# A minibinder against a Myroides MmcQ/YjbR family DNA-binding protein

Target sequence: MELDELYAYCNAKQQVISGFPFDEHLLTFRIGGKIFAMIAMHFWEAGNQNIILKCDPDLAIELREKYSSITHGYTMNKKHWNTIYLKGGFSTDQLMEWIDHSYDLVVATLPLKERLSLIK

Starting binder sequence: SLSEKEKAELFFAKHPLLKKEFENMFDSAIKEFDTDDEGEKEKARTAYMVSFMLVQLRRMAAAAQ

Folding the sequences together gives this model.
């Protein structure tokens, strides 16, 4: 999966905003002002493509045990975030499911009014 | 002169909506540190605050042109 395809998939989710809020290297995807996905651009430029996703803590442990290409989150919040290296022997559909999982987890933390606006 | 932390704190005092934007991002993804050292937590938070402030100042300068 190429960067532009991944970017398009994340941005196509309802009410998503993307950008570089901290520097020119960390691309974030946000819903309701909260991050659900991060791409460290320098890893992609070096050919070590990855994406950082929020994950249920118990599932995150299972994924890190199952896939050598899934490690703790690149951020300091390693309990709830995984770094997923794209060359890891999982399908594009599986990666999209993990992106959906991250998005849904973050949406669940939004105020009720914001969550209701996404149902429309 | 003001420290980088003091500059960021002053910036957020003047821009409460930007403060909320930073907190939403930081608390949702970055806040849960892997350390109990309060000095390391404060240092990390300050670095992100300063980086966010600098991006916002660049955007404001661009919008003024």
């Amino acid at each position: 999966m190429e960067l532009d395809e991944l970017y398009a998939y994340c941005n196509a989710k309802q009410q998503v905003i993307s950008g570089f809020p901290f520097d020119e290297h960390l691309l974030t995807f946000r819903i309701g002002g909260k991050i659900f996905a991060m791409i460290a651009m320098h890893f992609w430029e070096a050919g070590n493509q990855n994406i950082i996703l929020k994950c249920d803590p118990d599932l995150a442990i299972e994924l890190r045990e199952k896939y050598s290409s899934i490690t703790h989150g690149y951020t300091m919040n390693k309990k709830h975030w995984n770094t997923i290296y794209l060359k890891g022997g999982f399908s594009t559909d599986q990666l999209m499911e993990w992106i959906d999982h991250s998005y849904d987890l973050v949406v669940a933390t939004l105020p009720l009014k914001e969550r209701l606006s996404l149902i429309k | 002169s003001l420290s980088e932390k003091e500059k960021a704190e002053l910036f957020f005092a003047k821009h409460p909506l930007l403060k909320k934007e930073f907190e939403n991002m930081f608390d949702s993804a970055i806040k849960e540190f892997d350390t109990d050292d309060e000095g390391e937590k404060e240092k990390a938070r300050t670095a992100y605050m300063v980086s966010f402030m600098l991006v916002q100042l660049r955007r404001m300068a661009a919008a003024a042109q």

All structures and binding outcomes described here are computed predictions, not measurements.

## The binder's loop and flanking helices

Q: I30L would impair predicted recognition of the target. True?

A: Not true; predicted recognition improves, and this mutant becomes the running best. In the binder's loop, Ile30 touches only target Phe22, whereas Leu30 also reaches Ile35, Met38 and Met76. Leucine branches farther from the backbone, which may fit this hydrophobic patch better.

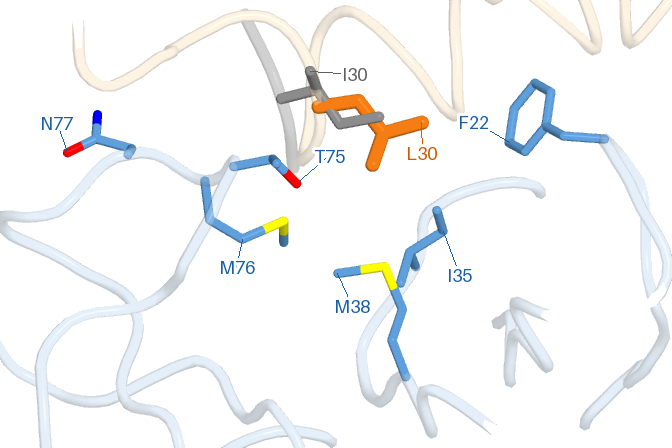
I30L, with the old side chain gray, the new one orange, and target residues including Phe22, Ile35, Met38 and Met76 blue. Dashes in these pictures mark polar contacts in a single prediction; the text goes by what most predictions agree on, which may be fewer bonds.

Q: Would S28A+L30E+E32A+Y48Q disrupt modelled binding?

A: Yes, modelled binding is severely disrupted, and the binder cannot be placed reliably. In the running best, Leu30 and Tyr48 both lie against target Phe22. Polar replacements plausibly suit that ring poorly, though no single mutation can be blamed.

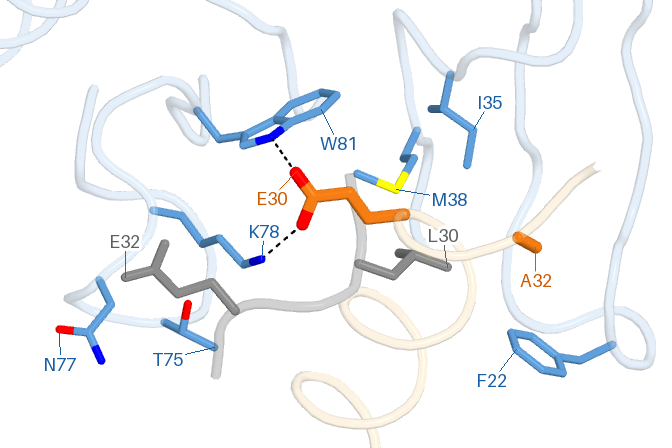
L30E+E32A, with target Phe22, Ile35, Met38 and Asn77.

Q: Suppose someone swaps in A29L+L30W+K31P+F33D. Is that an upgrade for predicted binding?

A: Yes, a predicted upgrade, and all four mutations carry forward. At the end of helix 2, Leu29 keeps alanine's contacts with target Ile35 and Trp81, adds Met38 and Met76, and makes backbone hydrogen bonds to Asn77 and Trp81. Binder Trp30 lies along target Thr75, Met76 and Asn77, bonding to the Thr75 backbone.

Binder Pro31 meets target Asn77 and His80, where lysine had no steady partner, while position 33 trades packing on target Thr75 for a faint touch on His80. The larger residue at 29 may take over part of the hydrophobic patch, but the credit belongs to the set.

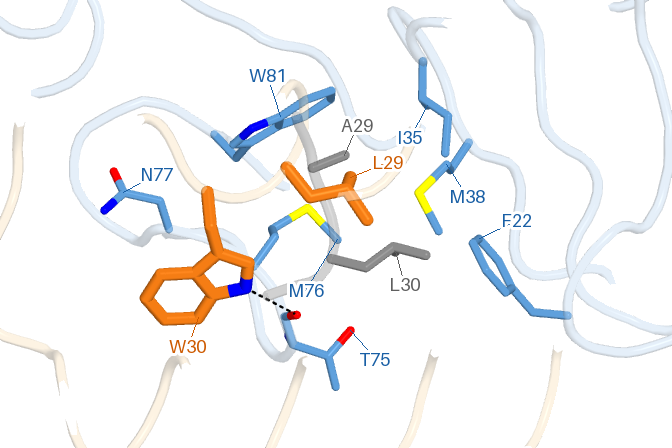
A29L+L30W, with target Ile35, Met38, Thr75, Met76, Asn77 and Trp81.

Q: Does M25I reduce the binder's predicted affinity?

A: No, predicted affinity seems steady, and the running best keeps Met25. Either side chain on helix 2 covers target Pro21, Phe22, Arg30 and Ile35. A backbone hydrogen bond to target Gly33 disappears, while binder Asp36 gains a bond to target Asn77.

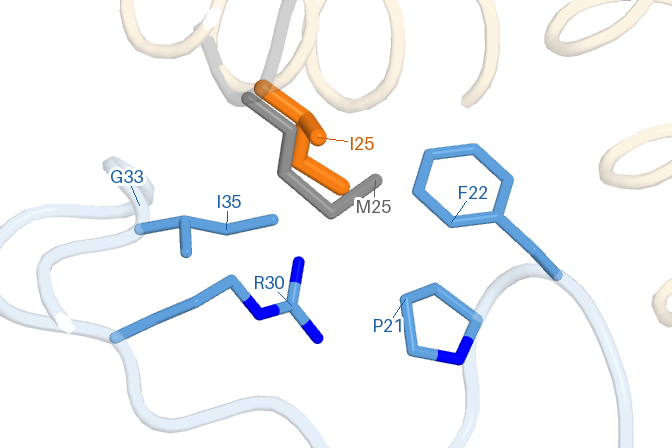
M25I, with target Pro21, Phe22, Arg30, Gly33 and Ile35.

## Around target Asn77, His80 and Trp81

Q: Does the S28I+P31S+V55L mutant lose computed affinity?

A: Yes, much computed affinity is lost. Binder Ile28 lacks serine's hydrogen bond to the target Ile35 backbone, and binder residues 28 and 29 both lose their bonds to target Trp81. Ser31 gives up proline's packing, and Leu55 on helix 3 shifts from target Pro21 toward Asp23 and Glu24. Any of these could contribute.

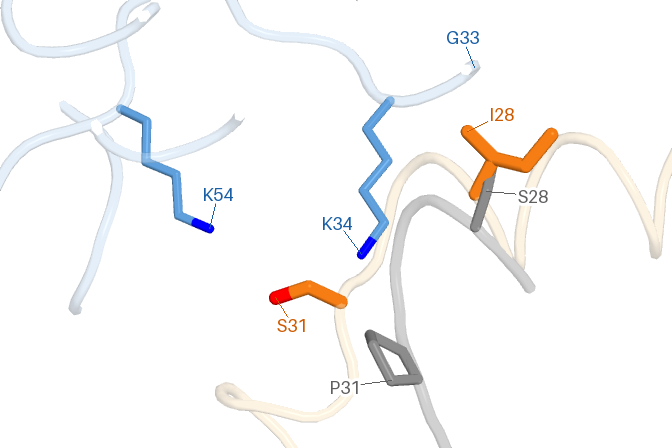
S28I+P31S, with the old binder laid onto the new pose beside target Gly33, Lys34 and Lys54.

Q: Suppose N24D+W30Y+P31N+F52M is introduced. What happens to predicted binding?

A: It is expected to weaken greatly. Of tryptophan's target partners, Tyr30 retains only Met76, and binder Met52 loses target Pro21. Backbone hydrogen bonds to target Gly33 and Trp81 also go. New bonds, including one from binder Asn31 to target Asn77, apparently cannot compensate.

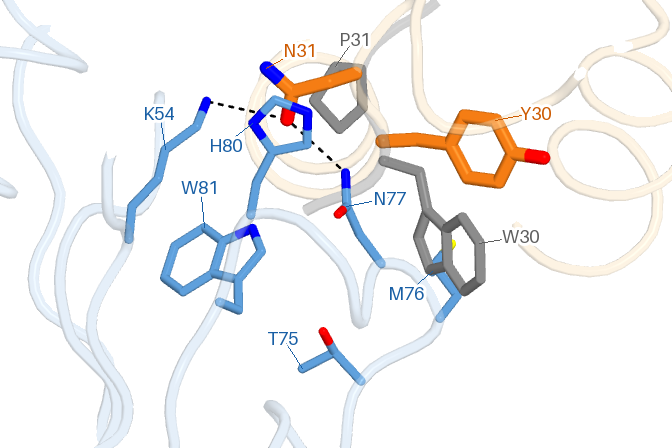
W30Y+P31N, with target Thr75, Met76, Asn77, His80 and Trp81.

Q: P31T+D34S+Y48S+S51W would impair modelled recognition. True?

A: True, modelled recognition is badly impaired. Binder Thr31 bonds to target Asn77, but Ser34 loses aspartate's bond to it. On helix 3, Ser48 gives up tyrosine's bonds to target Thr75, and both Ser48 and Trp51 merely graze target Phe22. Poorer cover of that ring is one likely cost.

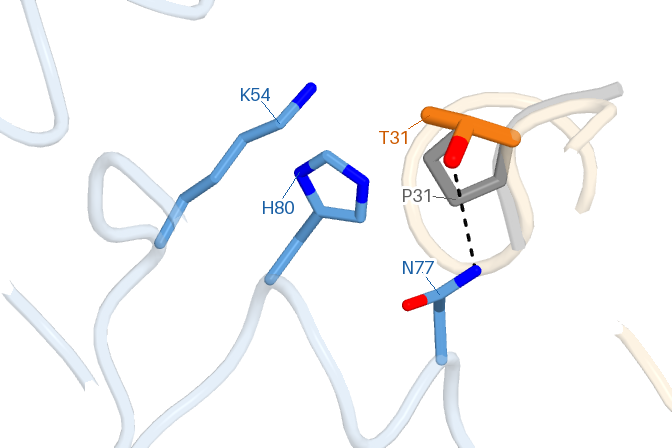
P31T, with target Lys54, Asn77 and His80.

Q: Would N24D+M25I+P31Y+E40D disrupt predicted binding?

A: Yes, predicted binding weakens. Binder Asp24 only brushes target Gly33 and Lys34, Tyr31 leans on target Lys54 in place of Asn77, and the shorter Asp40 loses a salt bridge to target Lys78. M25I is neutral alone, which points to the other mutations or their combination.

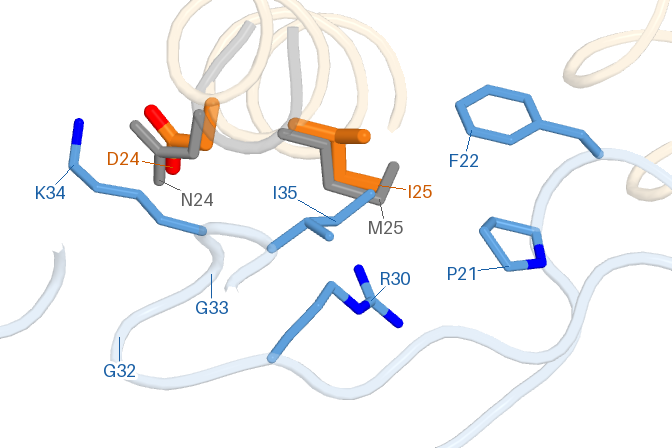
N24D+M25I, with target Pro21, Phe22, Arg30, Gly33 and Lys34.

Q: Suppose P31K+L54K+R59K is swapped in. Is that a predicted upgrade?

A: No, the prediction is more of a wash, and the running best stands. Binder Lys31 sits near the like charge of target Lys54, and Lys59 drops arginine's bond to the target Phe20 backbone. Binder position 54 has no steady contact either way. Neither Pro31 nor Arg59 appears essential.

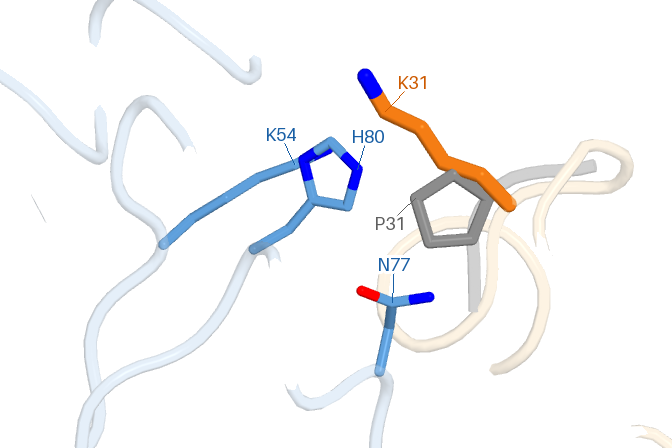
P31K, with target Lys54, Asn77 and His80.

## The surface around target Phe22

Q: Does L29M reduce modelled affinity?

A: No, modelled affinity holds steady, and Leu29 stays. Binder Met29 keeps both backbone hydrogen bonds and still touches target Ile35 and Met76, exchanging packing on Met38 and Trp81 for Phe22. Either hydrophobic side chain seems to serve.

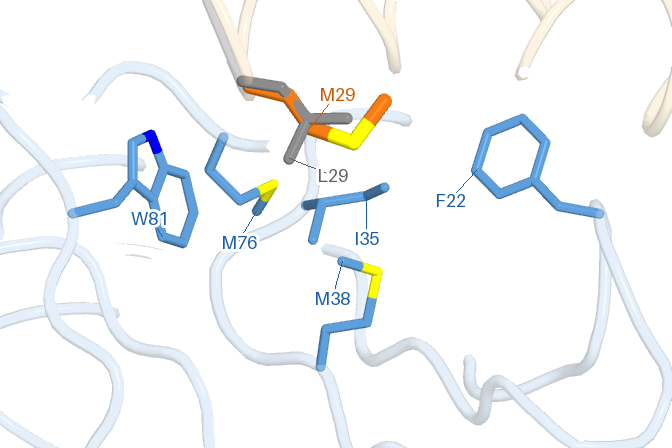
L29M, with target Phe22, Ile35, Met38, Met76 and Trp81.

Q: Does the F52Y mutant lose predicted affinity?

A: No, predicted affinity is preserved, though the mutation is not kept. Either ring on helix 3 rests against target Pro21 and Phe22, and the added hydroxyl finds no bonding partner on the target.

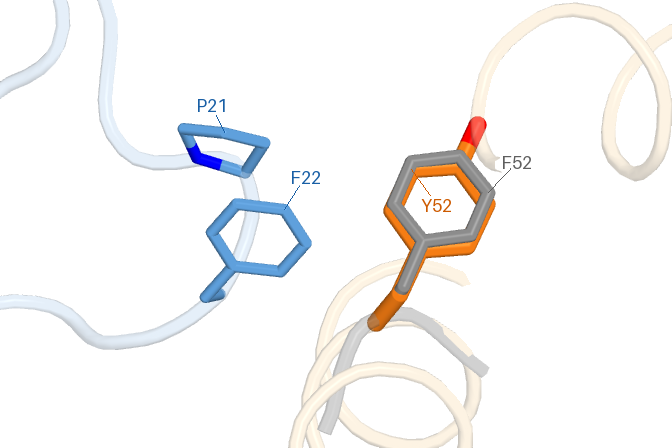
F52Y, with target Pro21 and Phe22.

Q: Suppose A13E+L18A+Y48L is introduced. What becomes of computed binding?

A: Little change is predicted, so the running best remains. Binder positions 13 and 18 make no lasting target contact. Leu48 loses tyrosine's hydrogen bonds to target Thr75 but still lies against Phe22, suggesting that hydrophobic packing matters more here than those bonds.

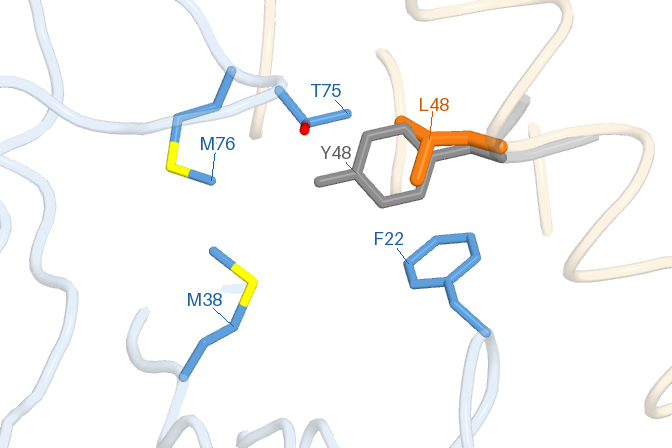
Y48L, with target Phe22, Met38, Thr75 and Met76.

Q: R45Y+Y48L+S51A+R59K would impair predicted recognition. True?

A: Not true; predicted recognition stays level, and nothing carries forward. Binder Leu48 and the small Ala51 both maintain contact with target Phe22. Position 45 has no steady target partner, and losing the bond from binder Arg59 is again tolerated.

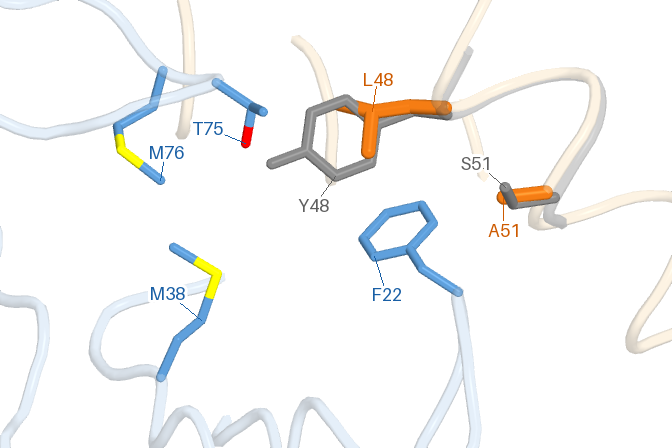
Y48L+S51A, with target Phe22, Met38, Thr75 and Met76.

Q: Would M25F+W30N+V55M disrupt modelled binding?

A: Yes, modelled binding suffers heavily, with no dependable pose to examine. In the running best, Met25 and Val55 touch target Pro21 and Phe22, while Trp30 covers target Thr75 through Asn77. Crowding at the first site and lost packing at the second are both possible.

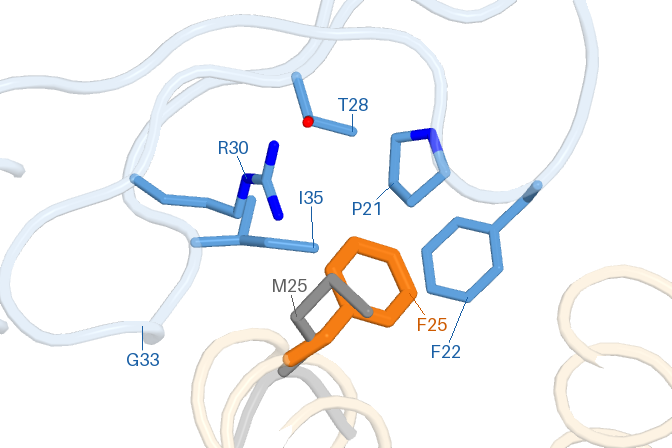
M25F, with the mutant laid onto the earlier design's pose beside target Pro21, Phe22, Arg30 and Ile35.

Q: Suppose someone swaps in Y48N. Is that an upgrade for predicted binding?

A: No, it is a large predicted downgrade, leaving the binder's placement uncertain. This mutation alone removes the ring that meets target Phe22 and Thr75. Since leucine is tolerated here, asparagine is probably too small and polar to supply the packing.

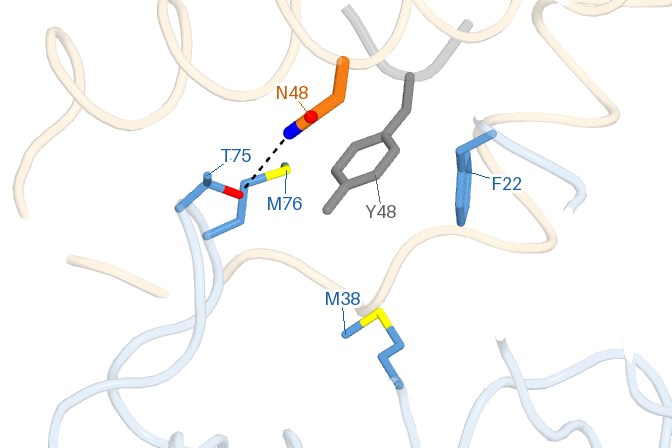
Y48N, with target Phe22, Met38, Thr75 and Met76.

## The polar rim and binder helix 3

Q: Does D33Y reduce computed affinity?

A: No, computed affinity seems unchanged, and Asp33 stays. In the binder's loop, tyrosine turns a glancing contact with target His80 into a hydrogen bond. Meanwhile, binder Asn24 and Arg59 lose their contacts with target Gly33 and Phe20, perhaps offsetting it.

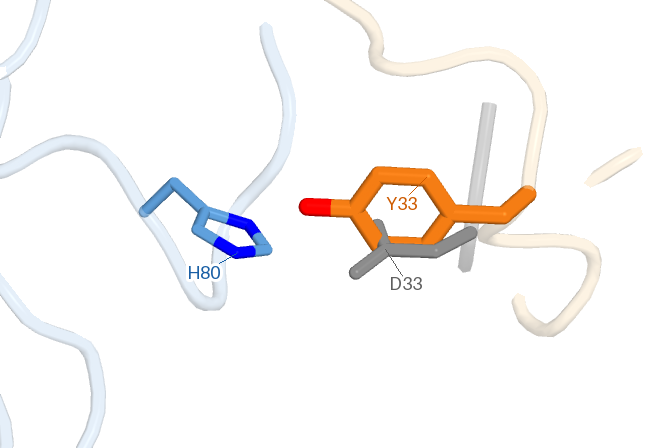
D33Y, with target His80.

Q: Does the N24D+D27E+E40D mutant lose predicted affinity?

A: No, it gains predicted affinity and becomes the running best. Asp24 and Glu27 on helix 2 lightly touch target Lys34, so charge attraction may help. Yet the salt bridge to target Lys78 and the backbone bond to Gly33 vanish, and the contacts do not readily explain the gain. N24D and E40D also occur in an earlier mutant that fares worse, so context matters.

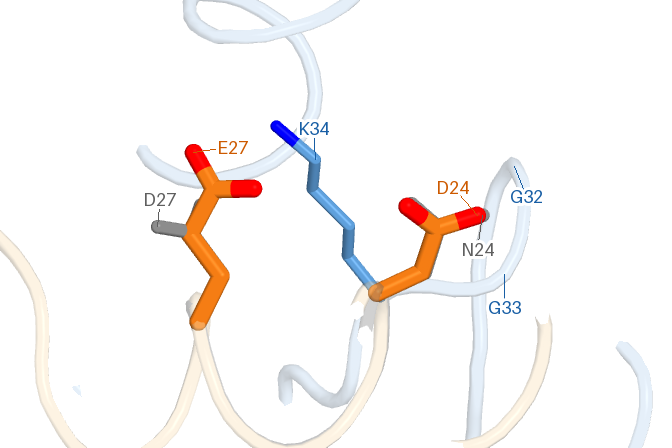
N24D+D27E, with target Gly32, Gly33 and Lys34.

Q: Suppose T35W+Y48N+F52M is introduced. What happens to modelled binding?

A: It is predicted to weaken sharply. Binder Asn48 still touches target Phe22 but loses Thr75, binder Met52 and Val55 both lose target Pro21, and Trp35 finds no steady partner. Y48N is the leading suspect, given its effect alone.

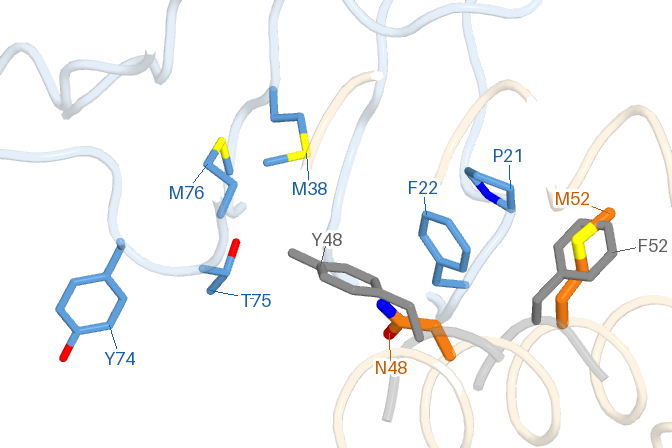
Y48N+F52M, with target Pro21, Phe22, Met38 and Thr75.

## The whole interface

The best design overall comes from the N24D+D27E+E40D mutant. It differs from the start by N24D+D27E+A29L+I30W+K31P+F33D+E40D and is predicted to bind far better, through a confidently modelled interface.

Final binder sequence: SLSEKEKAELFFAKHPLLKKEFEDMFESLWPEDDTDDEGDKEKARTAYMVSFMLVQLRRMAAAAQ

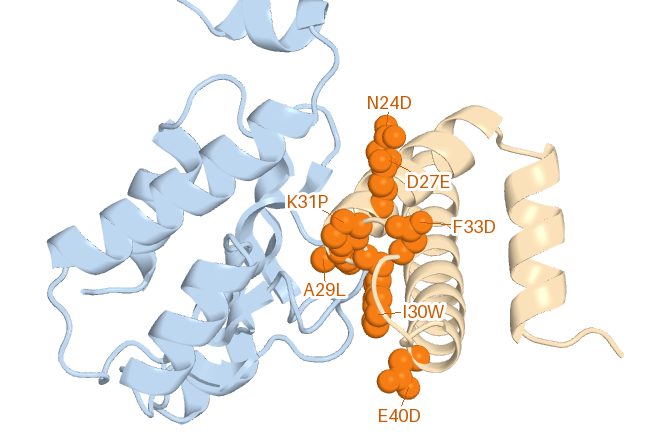
The final complex, with the target pale blue, the binder pale orange, and side chains that differ from the start as orange spheres.

The predictions favor hydrophobic cover over target Pro21 and Phe22. On the binder, that means methionine or isoleucine at 25, tyrosine or leucine at 48, a small residue at 51 and an aromatic ring at 52, supported by Val55 and the binder's own Phe22.

They also favor leucine or methionine at binder position 29, against target Ile35 and Met76, together with binder Trp30 along target Thr75 through Asn77. Binder Ser28 supplies hydrogen bonds to target Ile35 and Trp81. At the rim, binder Glu21 pairs with target Arg30, acidic residues near target Lys34 may help, and binder positions 31 and 33 allow some variation.

The clearest thing to avoid is a small polar residue at binder position 48, especially asparagine. Glutamate or asparagine at 30, bulk at 28 or 51, and methionine at 52 also accompany large predicted losses, although only in combination with other mutations.